The fungal diphthamide biosynthesis protein 3 presents a mixed surface at this site: acidic side chains lie beside prolines, aromatic rings and exposed backbone groups. A binder has to cover the nonpolar parts while leaving the polar ones with partners or access to water. The binder here is a 120-residue nanobody, and each chain is numbered sequentially, with no antibody numbering scheme. All structures and binding effects are computed, not measured.

Target: MADNIYDEIEIEDMTWDATLQLYHYPCPCGDRFEISIDDLREQETDIAVCPSCSLQIRVIYEVDDLPKPEGQAAEKQGLSQTQPQDQQQPVAAVA

Starting nanobody: QVQLQESGGGLVQAGGSLRLSCAASGSISNVLIDGWYRQAPGKQRELVAAISKRGMPAYANSVKGRFTISRDNAANTVYLQMNSLKPEDTAVYYCNVWIKYSRYYDADYWGQGTQVTVSS

Predicted complex (target, then binder):
Amino acid sequence: MADNIYDEIEIEDMTWDATLQLYHYPCPCGDRFEISIDDLREQETDIAVCPSCSLQIRVIYEVDDLPKPEGQAAEKQGLSQTQPQDQQQPVAAVA
Amino acid sequence: QVQLQESGGGLVQAGGSLRLSCAASGSISNVLIDGWYRQAPGKQRELVAAISKRGMPAYANSVKGRFTISRDNAANTVYLQMNSLKPEDTAVYYCNVWIKYSRYYDADYWGQGTQVTVSS
Repeated sequence: MADNIYDEIEIEDMTWDATLQLYHYPCPCGDRFEISIDDLREQETDIAVCPSCSLQIRVIYEVDDLPKPEGQAAEKQGLSQTQPQDQQQPVAAVA
Repeated sequence: QVQLQESGGGLVQAGGSLRLSCAASGSISNVLIDGWYRQAPGKQRELVAAISKRGMPAYANSVKGRFTISRDNAANTVYLQMNSLKPEDTAVYYCNVWIKYSRYYDADYWGQGTQVTVSS
């Protein structure tokens, strides 16, 4: 089962793929460990697996820190609903 | 813009020892995994040893008990101590470093390789 855990990885060290809805982390074998956001949200597993070898890692995370499902998160973050001020465009925000 | 500088390779008789070093320079912030890989002529590159951010090593079965990976975080340098060398260990040894740059992006870097030759 999970007895062959190579390491425990903080989710902040994993890379989020919004297209595939998964986190990945480099594996020593040259591939990547993967775990879907759905598994983490449902707490079905905290083990990320490598598709090419038998190594596993345990993911350390808080459910509340996970990204919301794409269609459900917009209202809380004020993303595309943010009204621009009528003055200059954001390019003047000089970032 | 990470540069990796390998050293320590060479010619050694079977049963001997070598210590490889891989010094990293440049914009080094969040190293995820350091590793040593090797490629013999006509073969695919294979893992030799890796060490995680927390210091957890992984070794190929063929080198367990003979090779030891270690890392000096202050020097951004990874070492491979190779003992009881065999002719089968003859290969070009490469270091590899994975760095996380952002929530959405990580990348790896490879060294140029250093030749290790073990004569019988």

Every mutation is in the nanobody and is compared with the parent sequence, meaning the best design so far.

## Trial 1: M56→R

Think of M56→R as a predicted downgrade to binding. In CDR2, methionine and arginine alike rest against target D7 and make a backbone hydrogen bond with Y6. Arginine forms no salt bridge, though binder R54 gains packing with target E8. These contacts do not explain the decline, and M56 stays.

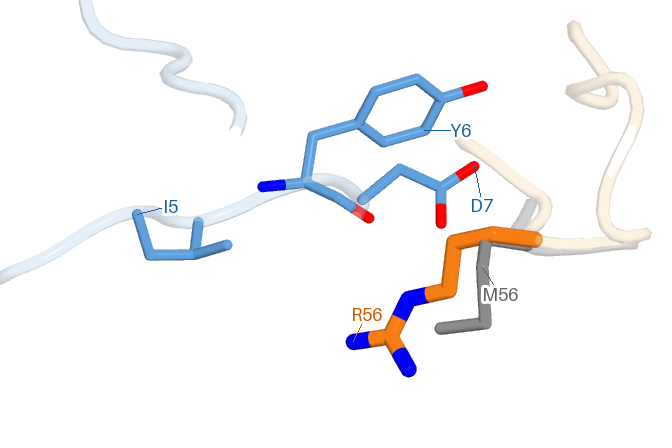
M56→R near target I5, Y6 and D7, with the old side chain gray, the new one orange and target residues blue. Here and below, any dashes link polar atoms that lie close in one sampled model; only those that persist from model to model count as bonds in the text.

## Trial 2: N30→H

Once N30→H is introduced, the nanobody is predicted to bind more weakly. The CDR1 asparagine hydrogen-bonds to target D13, whereas histidine finds no lasting partner. Its ring probably cannot place a donor where the small amide does, and new packing between binder S52 and target D7 does not compensate. N30 stays.

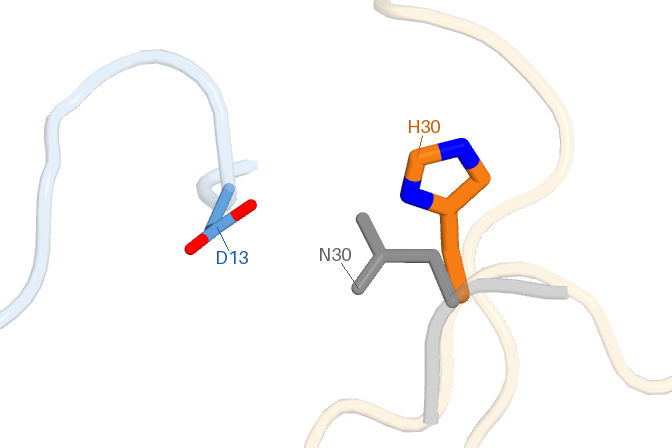
N30→H beside target D13.

## Trial 3: W98→I

Against the parent sequence, W98→I is predicted to leave a far poorer binder. The CDR3 tryptophan lies against target P26 and R32, offering a broad face suited to both a proline ring and an arginine. Isoleucine is probably too small to span them, although the variant has no reliable pose to confirm this. W98 stays.

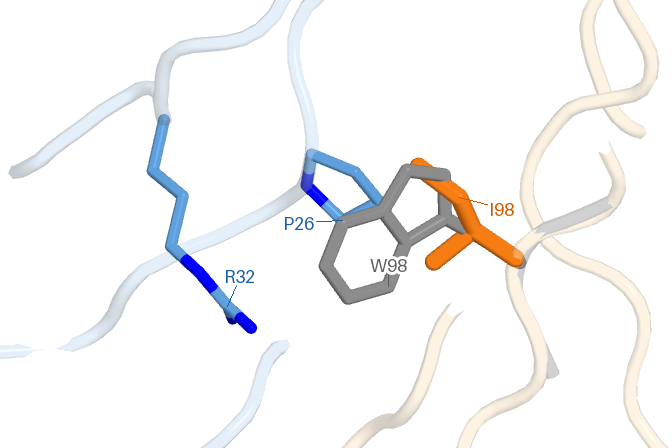
W98→I laid onto the earlier design's pose, with target P26 and R32.

## Trial 4: L32→V

Think of L32→V as a large downgrade in predicted binding. The CDR1 leucine nestles against target D13, Y25 and P26, with a backbone hydrogen bond to Y25. Shorter, β-branched valine may underfill the space or disturb that backbone, but its complex is too uncertain to tell. L32 stays.

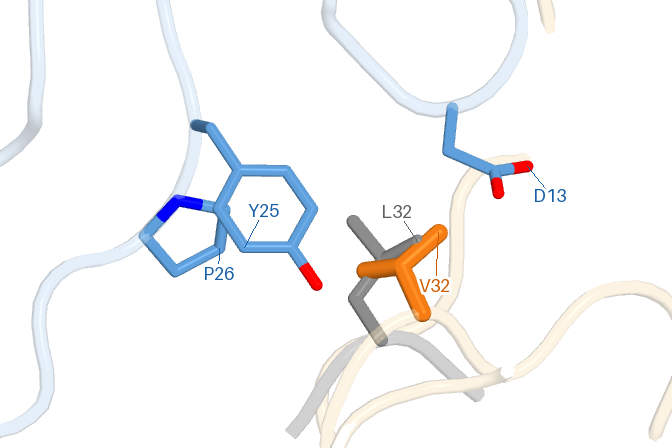
L32→V among target D13, Y25 and P26.

## Trial 5: M56→W

Once M56→W is introduced, predicted binding weakens. Tryptophan still touches target D7 but loses the backbone hydrogen bond to Y6. Binder S52 gains packing with D7, while binder N30 loses its bond to target D13, suggesting that the bulky ring shifts the wider interface. M56 stays.

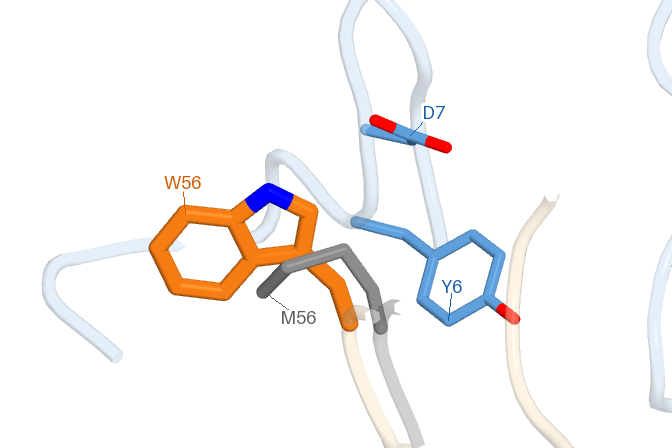
M56→W beside target Y6 and D7.

## Trial 6: R54→N

Against the parent sequence, R54→N is predicted to give a better binder. The CDR2 arginine forms salt bridges with target D7 and E8. Asparagine keeps the packing with D7 and instead hydrogen-bonds to D7 and the E8 backbone, while binder M56 settles against target Y6. Exposed salt bridges compete with water, so a close fit to the backbone may be worth more. N54 enters the parent sequence.

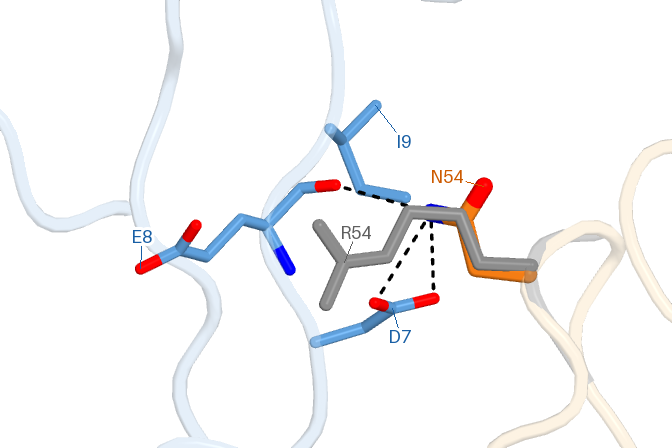
R54→N alongside target D7, E8 and I9.

## Trial 7: K100→M

Think of K100→M as a predicted upgrade to binding. The CDR3 lysine hydrogen-bonds to the backbone of target E12 and M14 and leans on D13; methionine retains only the D13 contact. Plausibly, those bonds do not repay the cost of stripping water from lysine's charge, which a neutral chain of similar length avoids. M100 is carried forward.

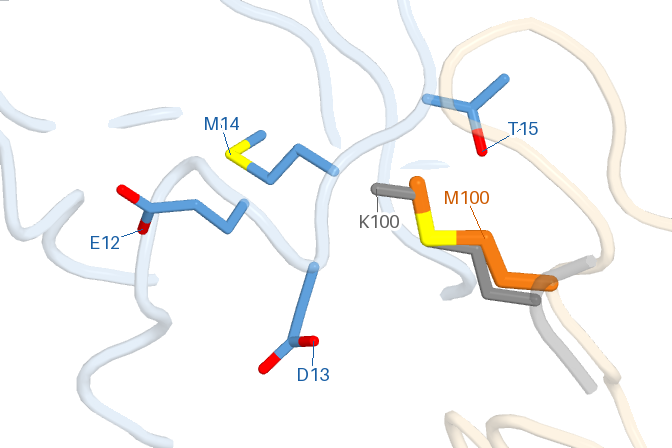
K100→M near target E12, D13, M14 and T15.

## Trial 8: I33→L

Once I33→L is introduced, the nanobody is expected to bind more tightly. This CDR1 isoleucine touches target P26 and P28, and leucine also reaches C27 between them. Moving the branch farther from the backbone appears to fit this nonpolar stretch better without adding volume. L33 joins N54 and M100 in the parent sequence.

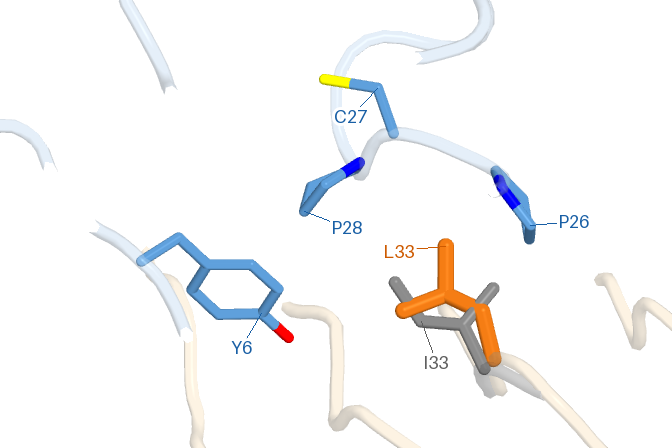
I33→L with target Y6, P26, C27 and P28.

## Trial 9: M56→R

Against the current parent sequence, M56→R leaves predicted binding about the same. Both residues contact target Y6 and D7 and keep the backbone bond to Y6. The same mutation is unfavorable in trial 1, so context matters. Removing nearby R54 may ease charge repulsion, but the intervening mutations are not tested separately for this effect. M56 stays.

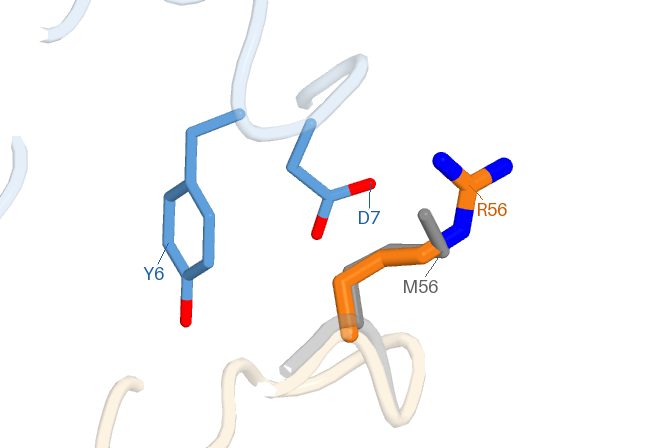
M56→R beside target Y6 and D7.

## Trial 10: D106→S

Think of D106→S as neutral for predicted binding. In CDR3, serine preserves aspartate's hydrogen bond to target T15 but gives up the salt bridge with R32, and binder W98 also loses touch with R32. That arginine seems to contribute little overall, hinting that W98 matters more for covering target P26. D106 stays.

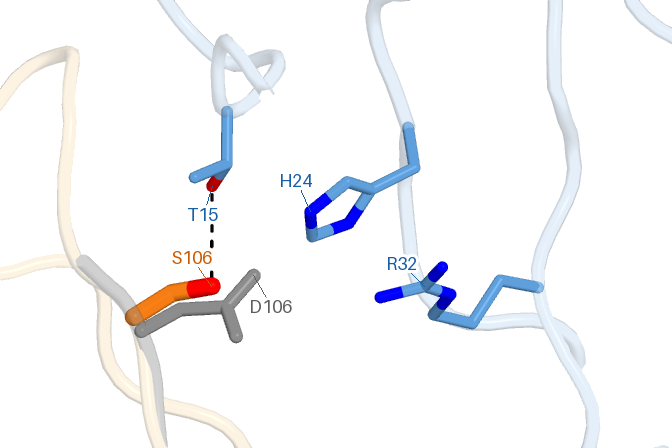
D106→S near target T15, H24 and R32.

## Trial 11: N54→K

Once N54→K is introduced, predicted binding is neither tighter nor weaker. Lysine drops the hydrogen bond to target D7 but keeps the packing there and the bond to the E8 backbone. Positive charge is evidently tolerated, and the backbone bond, which arginine lacks, may be what asparagine and lysine both benefit from. N54 stays.

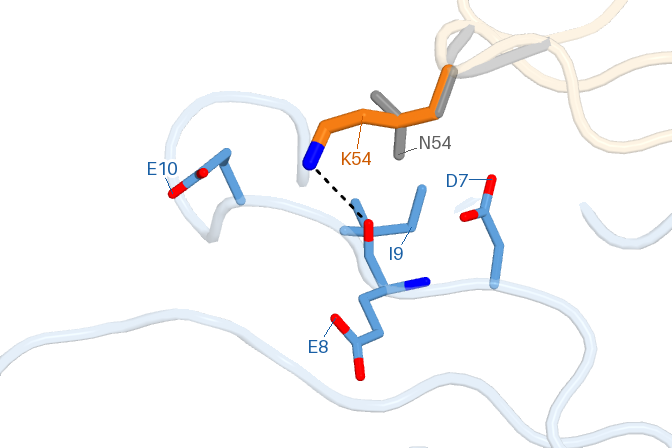
N54→K with the old binder laid onto the new pose, near target D7, E8, I9 and E10.

## Trial 12: Y104→H

Against the parent sequence, Y104→H leaves predicted affinity essentially unchanged. Either ring at this CDR3 position rests against target W16, so tyrosine's larger size and hydroxyl appear dispensable. Y104 stays.

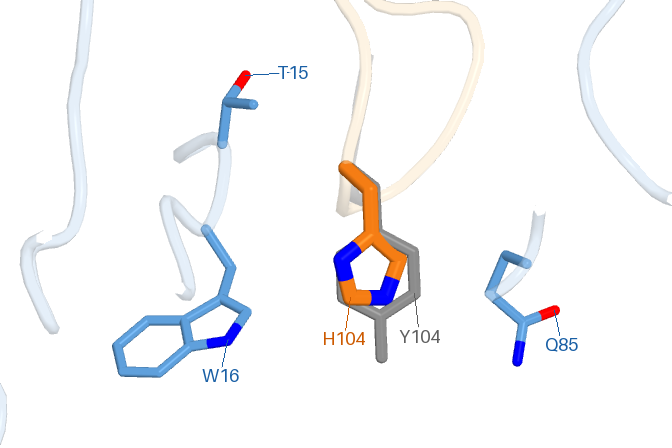
Y104→H with the old binder laid onto the new pose, near target T15, W16 and Q85.

## Trial 13: L33→F

Think of L33→F as a predicted downgrade to binding. Phenylalanine touches target P26, C27 and P28 just as leucine does, but binder M56 loses its packing and backbone bond with target Y6, and binder A58 loses target P28. The larger ring probably pushes CDR2 away from the target. L33 stays.

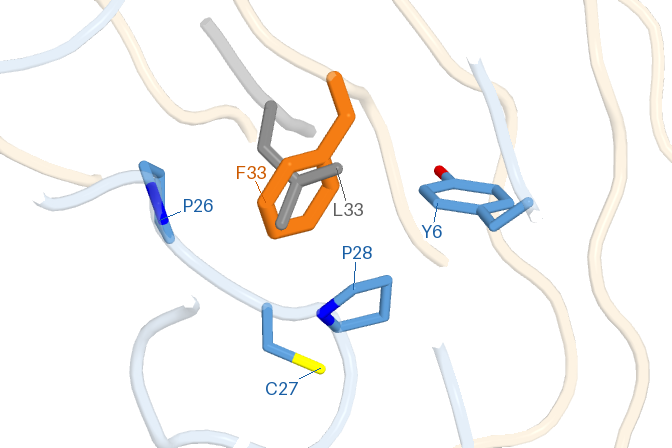
L33→F with target Y6, P26, C27 and P28.

## Trial 14: R103→K

Once R103→K is introduced, predicted binding holds roughly steady. Lysine gives up arginine's packing with target E12 but preserves the main-chain hydrogen bond between CDR3 and target W16, which needs no particular side chain. R103 stays.

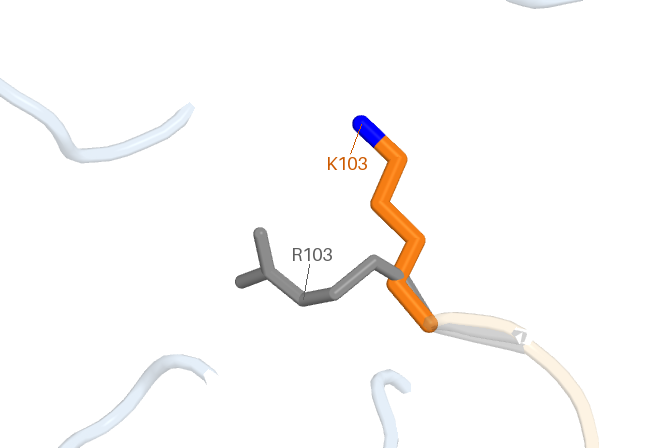
R103→K with the old binder laid onto the new pose, and no target residue close enough to be drawn.

## Trial 15: R103→Y

Against the parent sequence, R103→Y is predicted to bind about equally well. Tyrosine trades the contact with target E12 for packing with W16 and Y23 and a hydrogen bond to Y23. The added contacts bring no clear gain, suggesting that the retained main-chain bond to W16 is this position's main contribution. R103 stays.

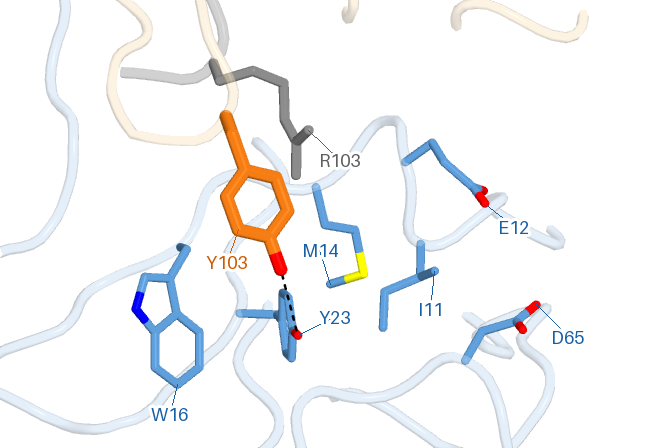
R103→Y among target I11, E12, M14, W16, Y23 and D65.

## Trial 16: Y104→R

Think of Y104→R as neutral in the binding prediction. Where tyrosine lies against target W16, arginine only grazes T15 and W16. Even the ring contact therefore seems optional. Y104 stays.

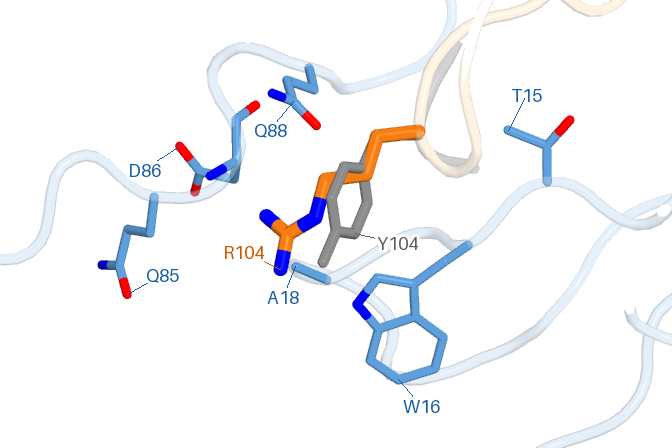
Y104→R with the old binder laid onto the new pose, near target T15, W16, A18, Q85, D86 and Q88.

## The resulting design

The best design overall carries I33→L, R54→N and K100→M. It is predicted to bind far better than the starting nanobody, with a confidently modelled interface.

Final nanobody: QVQLQESGGGLVQAGGSLRLSCAASGSISNVLLDGWYRQAPGKQRELVAAISKNGMPAYANSVKGRFTISRDNAANTVYLQMNSLKPEDTAVYYCNVWIMYSRYYDADYWGQGTQVTVSS

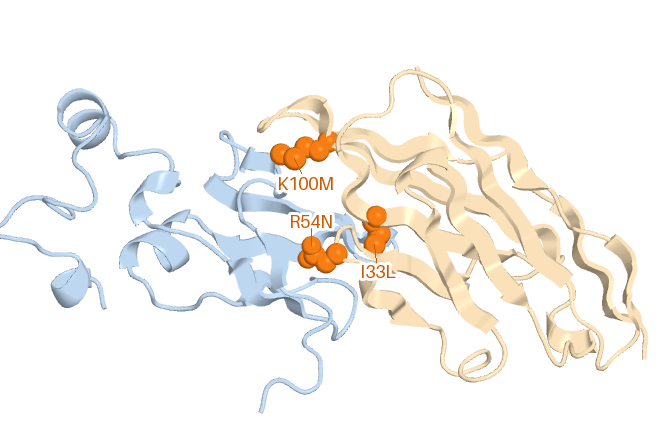
The final complex, with the target pale blue, the binder pale orange and the side chains that differ from the start as orange spheres.

## What this target wants

The predictions favor close nonpolar coverage of the target's Y25–P28 stretch, carried by binder L32, L33 and W98. Keep leucine's reach at 32, its shape at 33 and a broad aromatic face at 98. Binder Y37, L47, A50 and A58 also surround target P28, though their importance is untested.

Along the acidic edge, the predictions favor well-placed hydrogen bonds over added charge: asparagine at binder position 30 for target D13, and asparagine or lysine at 54 for the target's E8 backbone. Neutral methionine is preferred to lysine at binder position 100, and neither replacement improves on methionine at 56. Binder 103, 104 and 106 tolerate the substitutions tried, with the main-chain bond from 103 to target W16 preserved across its variants.

Avoid shrinking binder 32 or 98, placing bulky rings at 33 or 56, or putting histidine at 30. Above all, do not assume that a salt bridge to this acidic target improves predicted binding.